Interviewer: How does a nanobody grip a site that mixes positive charges with greasy rings and a proline-rich loop? The target is a bacterial helix-turn-helix transcriptional regulator, and both chains are numbered sequentially.

The target: MKKKDIHITPDTYDPAVCPVARTLGIIGGKWKPLILYLVSEGVNRFGKLSACLPGISKHMLTRQLRELEEDGILIRAVYPEVPPRVEYALTEKGRSLSAVTMAIMKWGQENL

The starting nanobody: QVQLVESGGGLVQAGGSLRLSCAASESISSFYGMGWFRQAPGPEREFVATITISDGKTYYRNSVKGRFTISRDNAKNTVYLQMNNMKPEDTAVYYCAAIETEDLGDEDAYAYWGQGTQVTVSS

The two are predicted to dock like this:
Amino acid sequence: MKKKDIHITPDTYDPAVCPVARTLGIIGGKWKPLILYLVSEGVNRFGKLSACLPGISKHMLTRQLRELEEDGILIRAVYPEVPPRVEYALTEKGRSLSAVTMAIMKWGQENL
Amino acid sequence: QVQLVESGGGLVQAGGSLRLSCAASESISSFYGMGWFRQAPGPEREFVATITISDGKTYYRNSVKGRFTISRDNAKNTVYLQMNNMKPEDTAVYYCAAIETEDLGDEDAYAYWGQGTQVTVSS
């Protein structure tokens, strides 16, 4: 693929296919970046996630986690205890976001 | 907002039976599971029984297995706990709870809780 100057105009830019827009559609918003960070740091149980995010309702946390699972970022592991135990983990795709999450954190530390 | 209302608690002689009911203010089909927890005088609430709403799979604390039966009636938005052969150690406040996730053992994951109903088993 050749390198070309890409000039953004109304006729050349489509947010539906922009990688920035598509990435933020998956991991953006108030809660998903925080959930991803917490899971990457070992906070992998629903109750612990809920406690770390006191402004989120449990219904909203459920929805956020299911969306991340549907997008291939998290996986839900069910262990056959009585009753079953559930843990959340990053998929390979989810782990590949660590550089992005670290960049966001570093920028925030330096600028906010 | 979802409300859970327990009923059926009270005083029973050892060896007796009680049936607890938990009526939900909305369709229970929206939950993954519902269950019962209990708290005696002491430090911690403990799991008693839970049921998955869609397929009716049940889980029990070992100390109540064989004596207690959890069931649901989706049409009435109600979950029941039949408690047979009751023992003094079953004395506690029983709480109904509902969960929207599969982590049935994580008490902190239960989003909705009733106010509790007292169960007292005299010896």

Designer: Mostly through CDR3, whose acidic residues complement the target's arginines. Everything I say about structures and outcomes is computed, not measured.

Interviewer: The best design so far is always our baseline. Is the CDR3 substitution A111→Y predicted to bind tighter or looser?

Designer: Looser. Alanine rests against the target's K58. Tyrosine adds contact with F46 and hydrogen bonds to T62 and the K58 backbone, but binder E100 stops leaning on target H59. The bulk may disturb its neighbours.

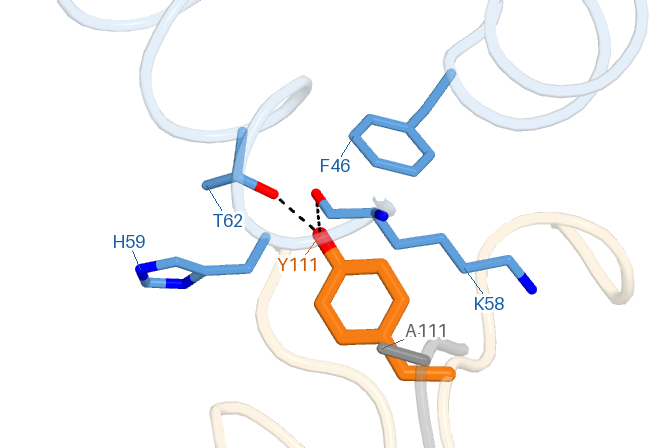
A111→Y beside target F46, K58, H59 and T62, with the old side chain gray, the new one orange and the target blue. Each close-up shows one of several predicted models, with close polar atoms joined by dashes; the text follows the consensus of the predictions, so the two can differ.

Interviewer: How does D108→Y, also in CDR3, alter recognition?

Designer: Predicted recognition worsens. Both residues touch target G47 and hydrogen-bond to K58 through their backbone, but binder E100 again loses its packing against H59. Removing negative charge near a lysine may also cost something.

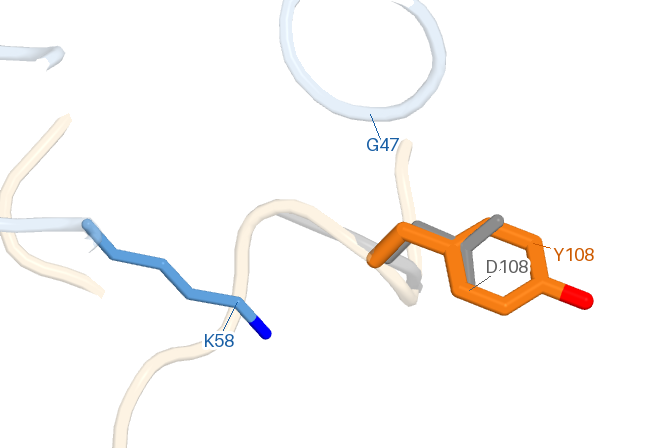
D108→Y with target G47 and K58.

Interviewer: In the model, does D103→E in CDR3 tighten or loosen the complex?

Designer: Neither, so aspartate stays. It forms a salt bridge with target R45 and a hydrogen bond to the V86 backbone. The longer glutamate trades these for contact with F46 and a hydrogen bond to Y88. With further shifts along CDR3, gains and losses seem to cancel.

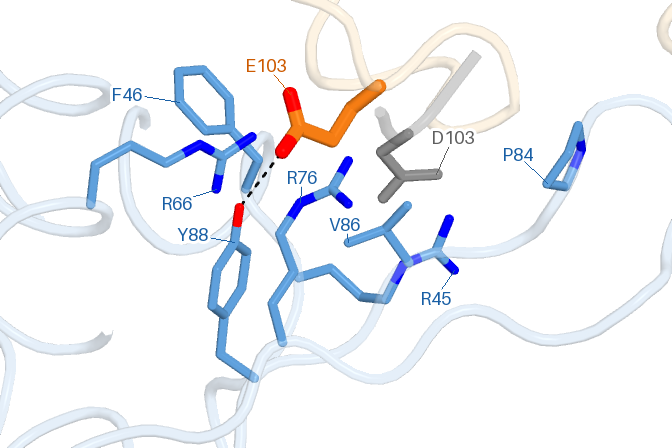
D103→E with target R45, F46, V86 and Y88.

Interviewer: Would D103→W together with A109→V help or hurt?

Designer: Hurt, badly, and the model cannot place the binder reliably. Aspartate had paired with target R45, and alanine sat against F46. Either larger side chain might crowd the site, but the pair cannot tell us which.

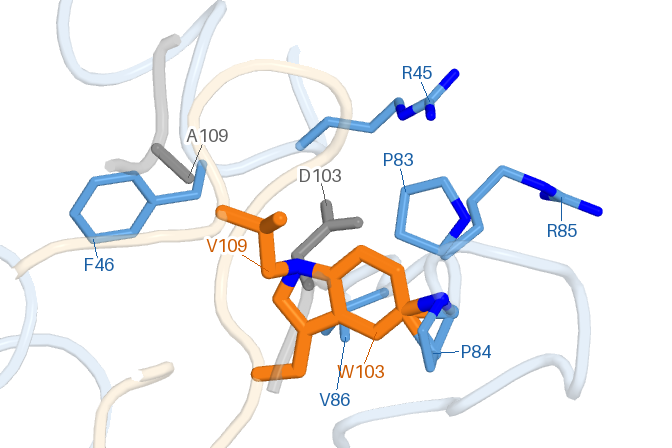
D103→W and A109→V with target R45, F46 and V86.

Interviewer: What is T101→V in CDR3 likely to do to binding?

Designer: Likely enhance it, making this our baseline. Both residues lie against target F46 and T62. Valine keeps threonine's shape but replaces its hydroxyl with a methyl, which presumably suits the phenyl ring better.

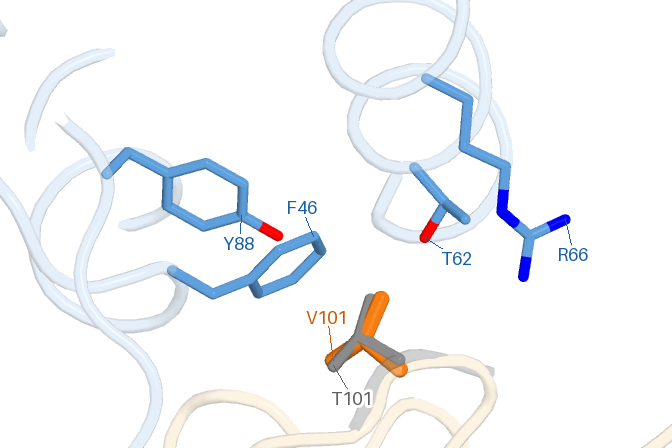
T101→V with target F46 and T62.

Interviewer: Would Y59→I, in the binder's CDR2, bind better or worse?

Designer: Far worse, by prediction. Tyrosine spans target V82, P83 and P84, while isoleucine reaches only P83, and several CDR3 contacts disappear. Flat aromatic rings stack well against prolines, which a branched chain probably cannot imitate.

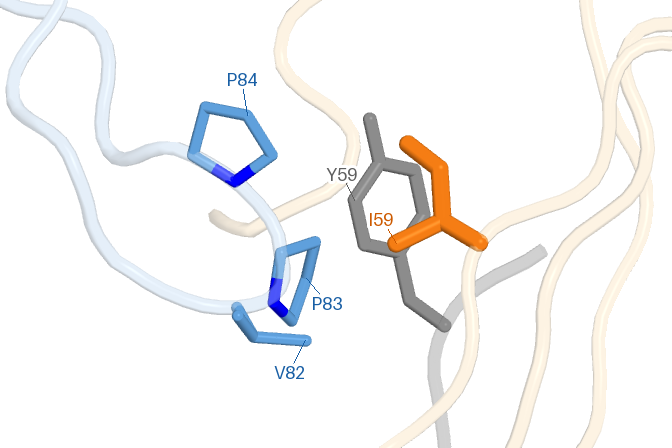
Y59→I with target V82, P83 and P84.

Interviewer: Is the CDR3 variant L104→Q tighter or looser?

Designer: Neither; predicted affinity matches the baseline, so leucine remains. Leucine covers target P83 and P84. Glutamine keeps only P83, while binder T50 gains contact there and D103 loses target R85. A polar chain of similar size appears tolerable.

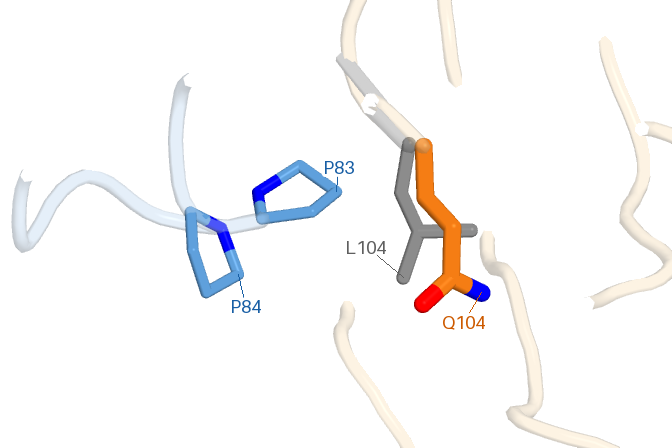
L104→Q with target P83 and P84.

Interviewer: How does D103→G change recognition?

Designer: It worsens in the model. Glycine only grazes target P84 and V86, giving up the R45 salt bridge, the R85 contact and the hydrogen bond to V86. Binder E100 also lets go of target H59. New contacts nearby apparently do not compensate.

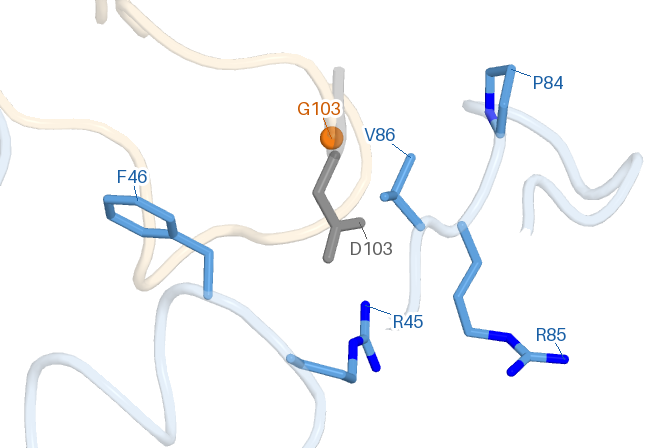
D103→G with target R45, P84, R85 and V86.

Interviewer: Does G105→L in CDR3 tighten or loosen the modelled complex?

Designer: It loosens it greatly. Glycine sits lightly by target P83 and P84. Leucine presses against P83, but the binder's framework residue F47 loses that proline and its Y59 loses P84. I infer that there is too little room.

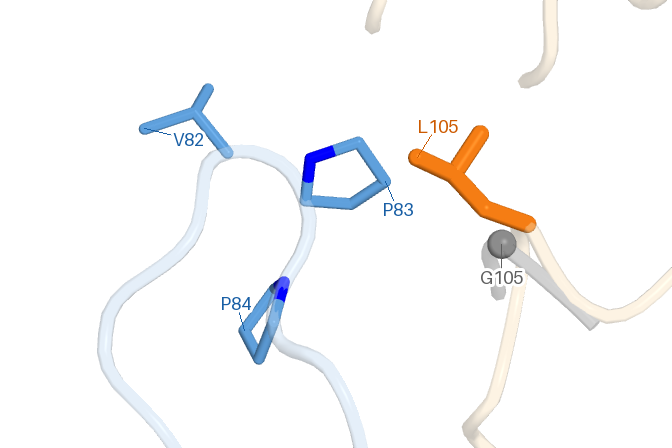
G105→L with target V82, P83 and P84.

Interviewer: Would Y59→T help or hurt?

Designer: Hurt, the prediction says. Threonine retains target P83 but not V82 or P84, and binder L104 slips off P83. Binder F47 and T50 gain contacts on this loop, yet seemingly cannot replace the ring.

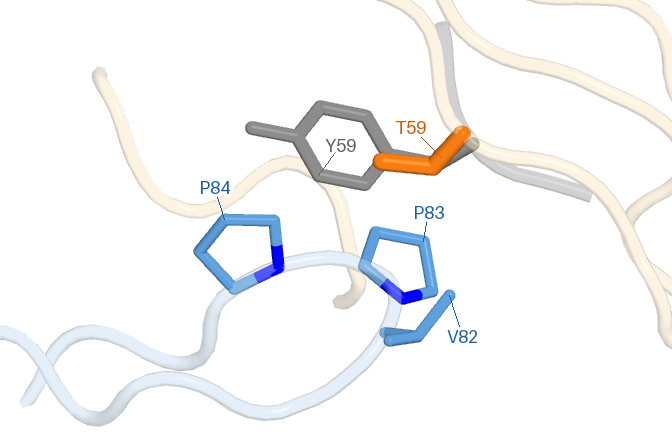
Y59→T with target V82, P83 and P84.

Interviewer: What is Y59→L likely to do?

Designer: Likely diminish binding sharply. No trustworthy arrangement emerges, so I cannot describe leucine's contacts. Alongside isoleucine and threonine, it suggests that the target's V82 to P84 stretch wants tyrosine's broad face, and that hydrophobicity alone is insufficient.

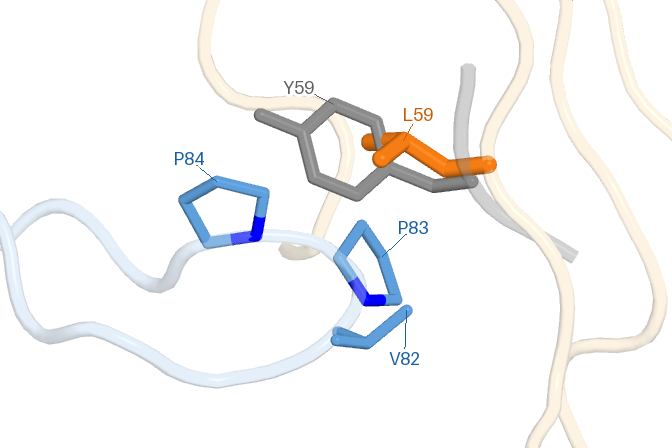
Y59→L with target V82, P83 and P84.

Interviewer: Would L104→G bind better or worse than the baseline?

Designer: Much worse, as modelled. Leucine's cover of target P83 and P84 shrinks to a faint touch on P83, and binder E100 loses target H59. Since glutamine is tolerated, the position probably needs some bulk, or less backbone freedom than glycine allows.

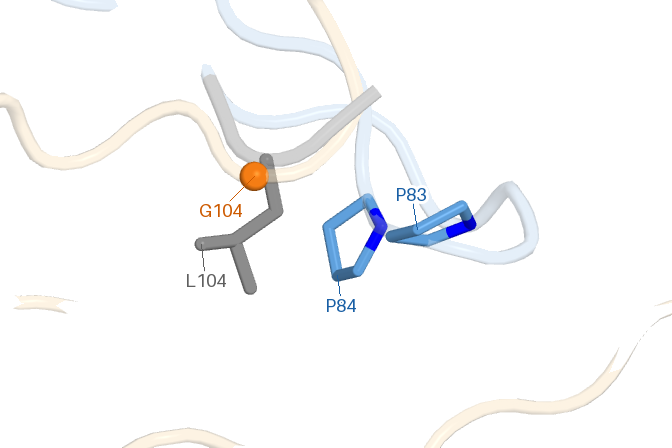
L104→G with target P83 and P84.

Interviewer: Is G105→S tighter or looser?

Designer: Tighter, by prediction, and it becomes the baseline. Where glycine made only glancing contact, serine nestles against target P83 and hydrogen-bonds to R45 and the P84 backbone. It seems small enough to fit where leucine does not, while bringing a useful hydroxyl.

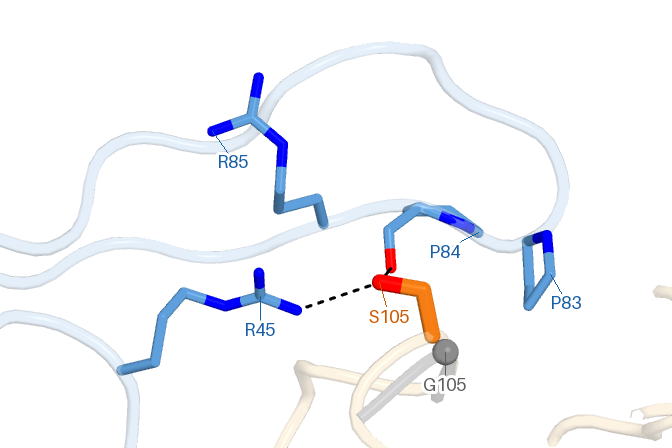
G105→S with target R45, P83, P84 and R85.

Interviewer: How does D108→E affect recognition?

Designer: Predicted recognition is unchanged, and the baseline stands. Glutamate keeps the charge, the contact with target G47 and the backbone hydrogen bond to K58. Its extra length finds no new partner here.

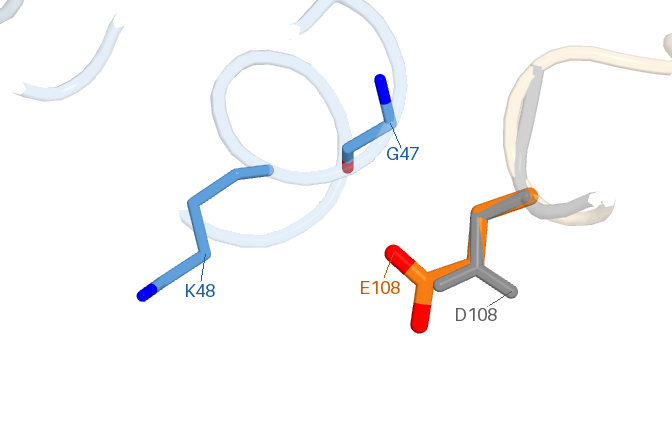
D108→E with target G47 and K48.

Interviewer: Does V101→H combined with D108→E tighten or loosen the modelled complex?

Designer: It tightens it, and both carry forward. Histidine keeps valine's contacts with target F46 and T62, extends to V86 and Y88, and hydrogen-bonds to Y88. Glutamate now adds a salt bridge with K58. Because D108→E alone is neutral, histidine probably drives the gain, though the two may cooperate.

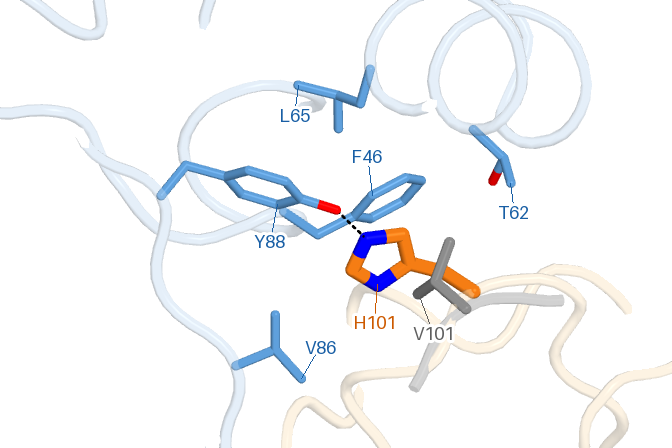
V101→H with target F46, T62, L65, V86 and Y88.

Interviewer: Would D103→S help or hurt?

Designer: Hurt considerably, in the prediction. Serine merely brushes target F46 and V86, losing aspartate's hold on R45, R85 and the V86 backbone. Binder L104 and S105 also lose their backbone-to-backbone hydrogen bonds with target P84. Aspartate may brace this whole stretch.

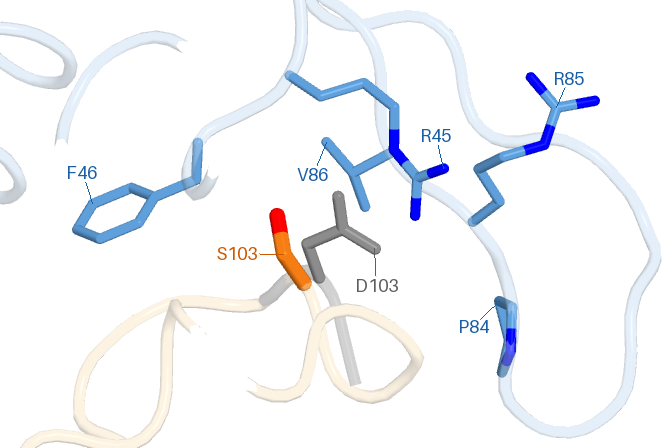
D103→S with target R45, F46, P84, R85 and V86.

Interviewer: What is A109→L in CDR3 likely to do?

Designer: Likely weaken binding a great deal. Leucine touches target F46 just as alanine does, but binder E100 loses target H59 and binder T50 loses P83, despite gains around binder E102 and S105. The extra bulk probably shifts the loop.

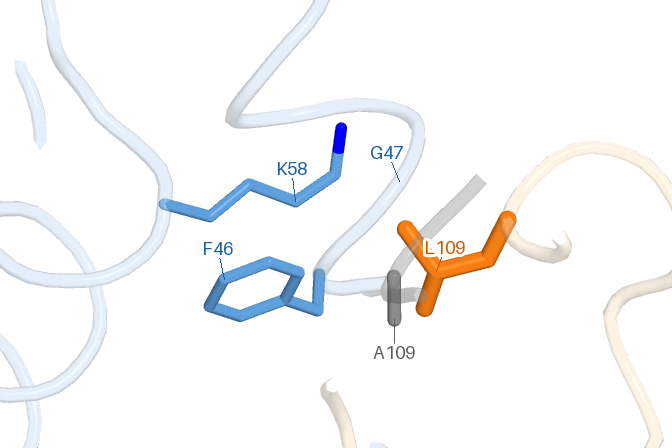
A109→L with target F46, G47 and K58.

Interviewer: Which design is best overall?

Designer: The one carrying T101→H, G105→S and D108→E. It is predicted to bind far better than the start, with a confidently modelled interface.

Its sequence: QVQLVESGGGLVQAGGSLRLSCAASESISSFYGMGWFRQAPGPEREFVATITISDGKTYYRNSVKGRFTISRDNAKNTVYLQMNNMKPEDTAVYYCAAIEHEDLSDEEAYAYWGQGTQVTVSS

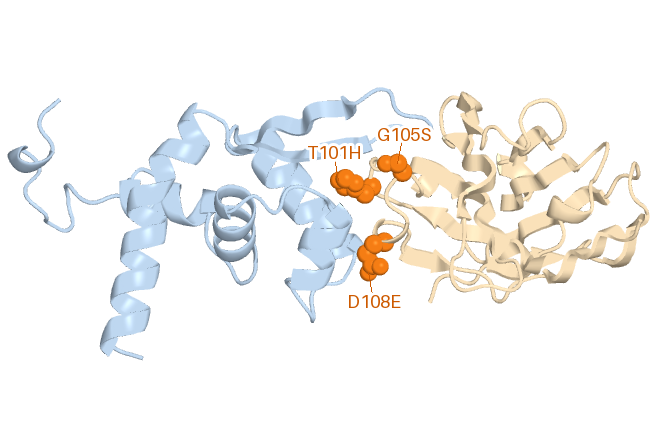
The final complex, target pale blue and binder pale orange, with side chains that differ from the start as orange spheres.

Interviewer: So what does this target want from a binder?

Designer: Against the target's loop from V82 to P84, the predictions favor tyrosine at binder position 59, a substantial side chain such as leucine or glutamine at 104, and a small, hydrogen-bonding serine at 105. At 101 they favor histidine, modelled with glutamate at 108, reaching from target F46 to Y88.

They also favor acids at 103 and 108, near target R45 and K58. Binder E102 pairs with target R66 and R76, and E100 holds H59, a contact several weaker designs lose, though neither position is varied. Avoid replacing the ring at 59 with a non-aromatic chain, shrinking 103 or 104, or adding bulk at 105, 109 or 111, where extra contact comes with losses elsewhere and weaker predicted binding.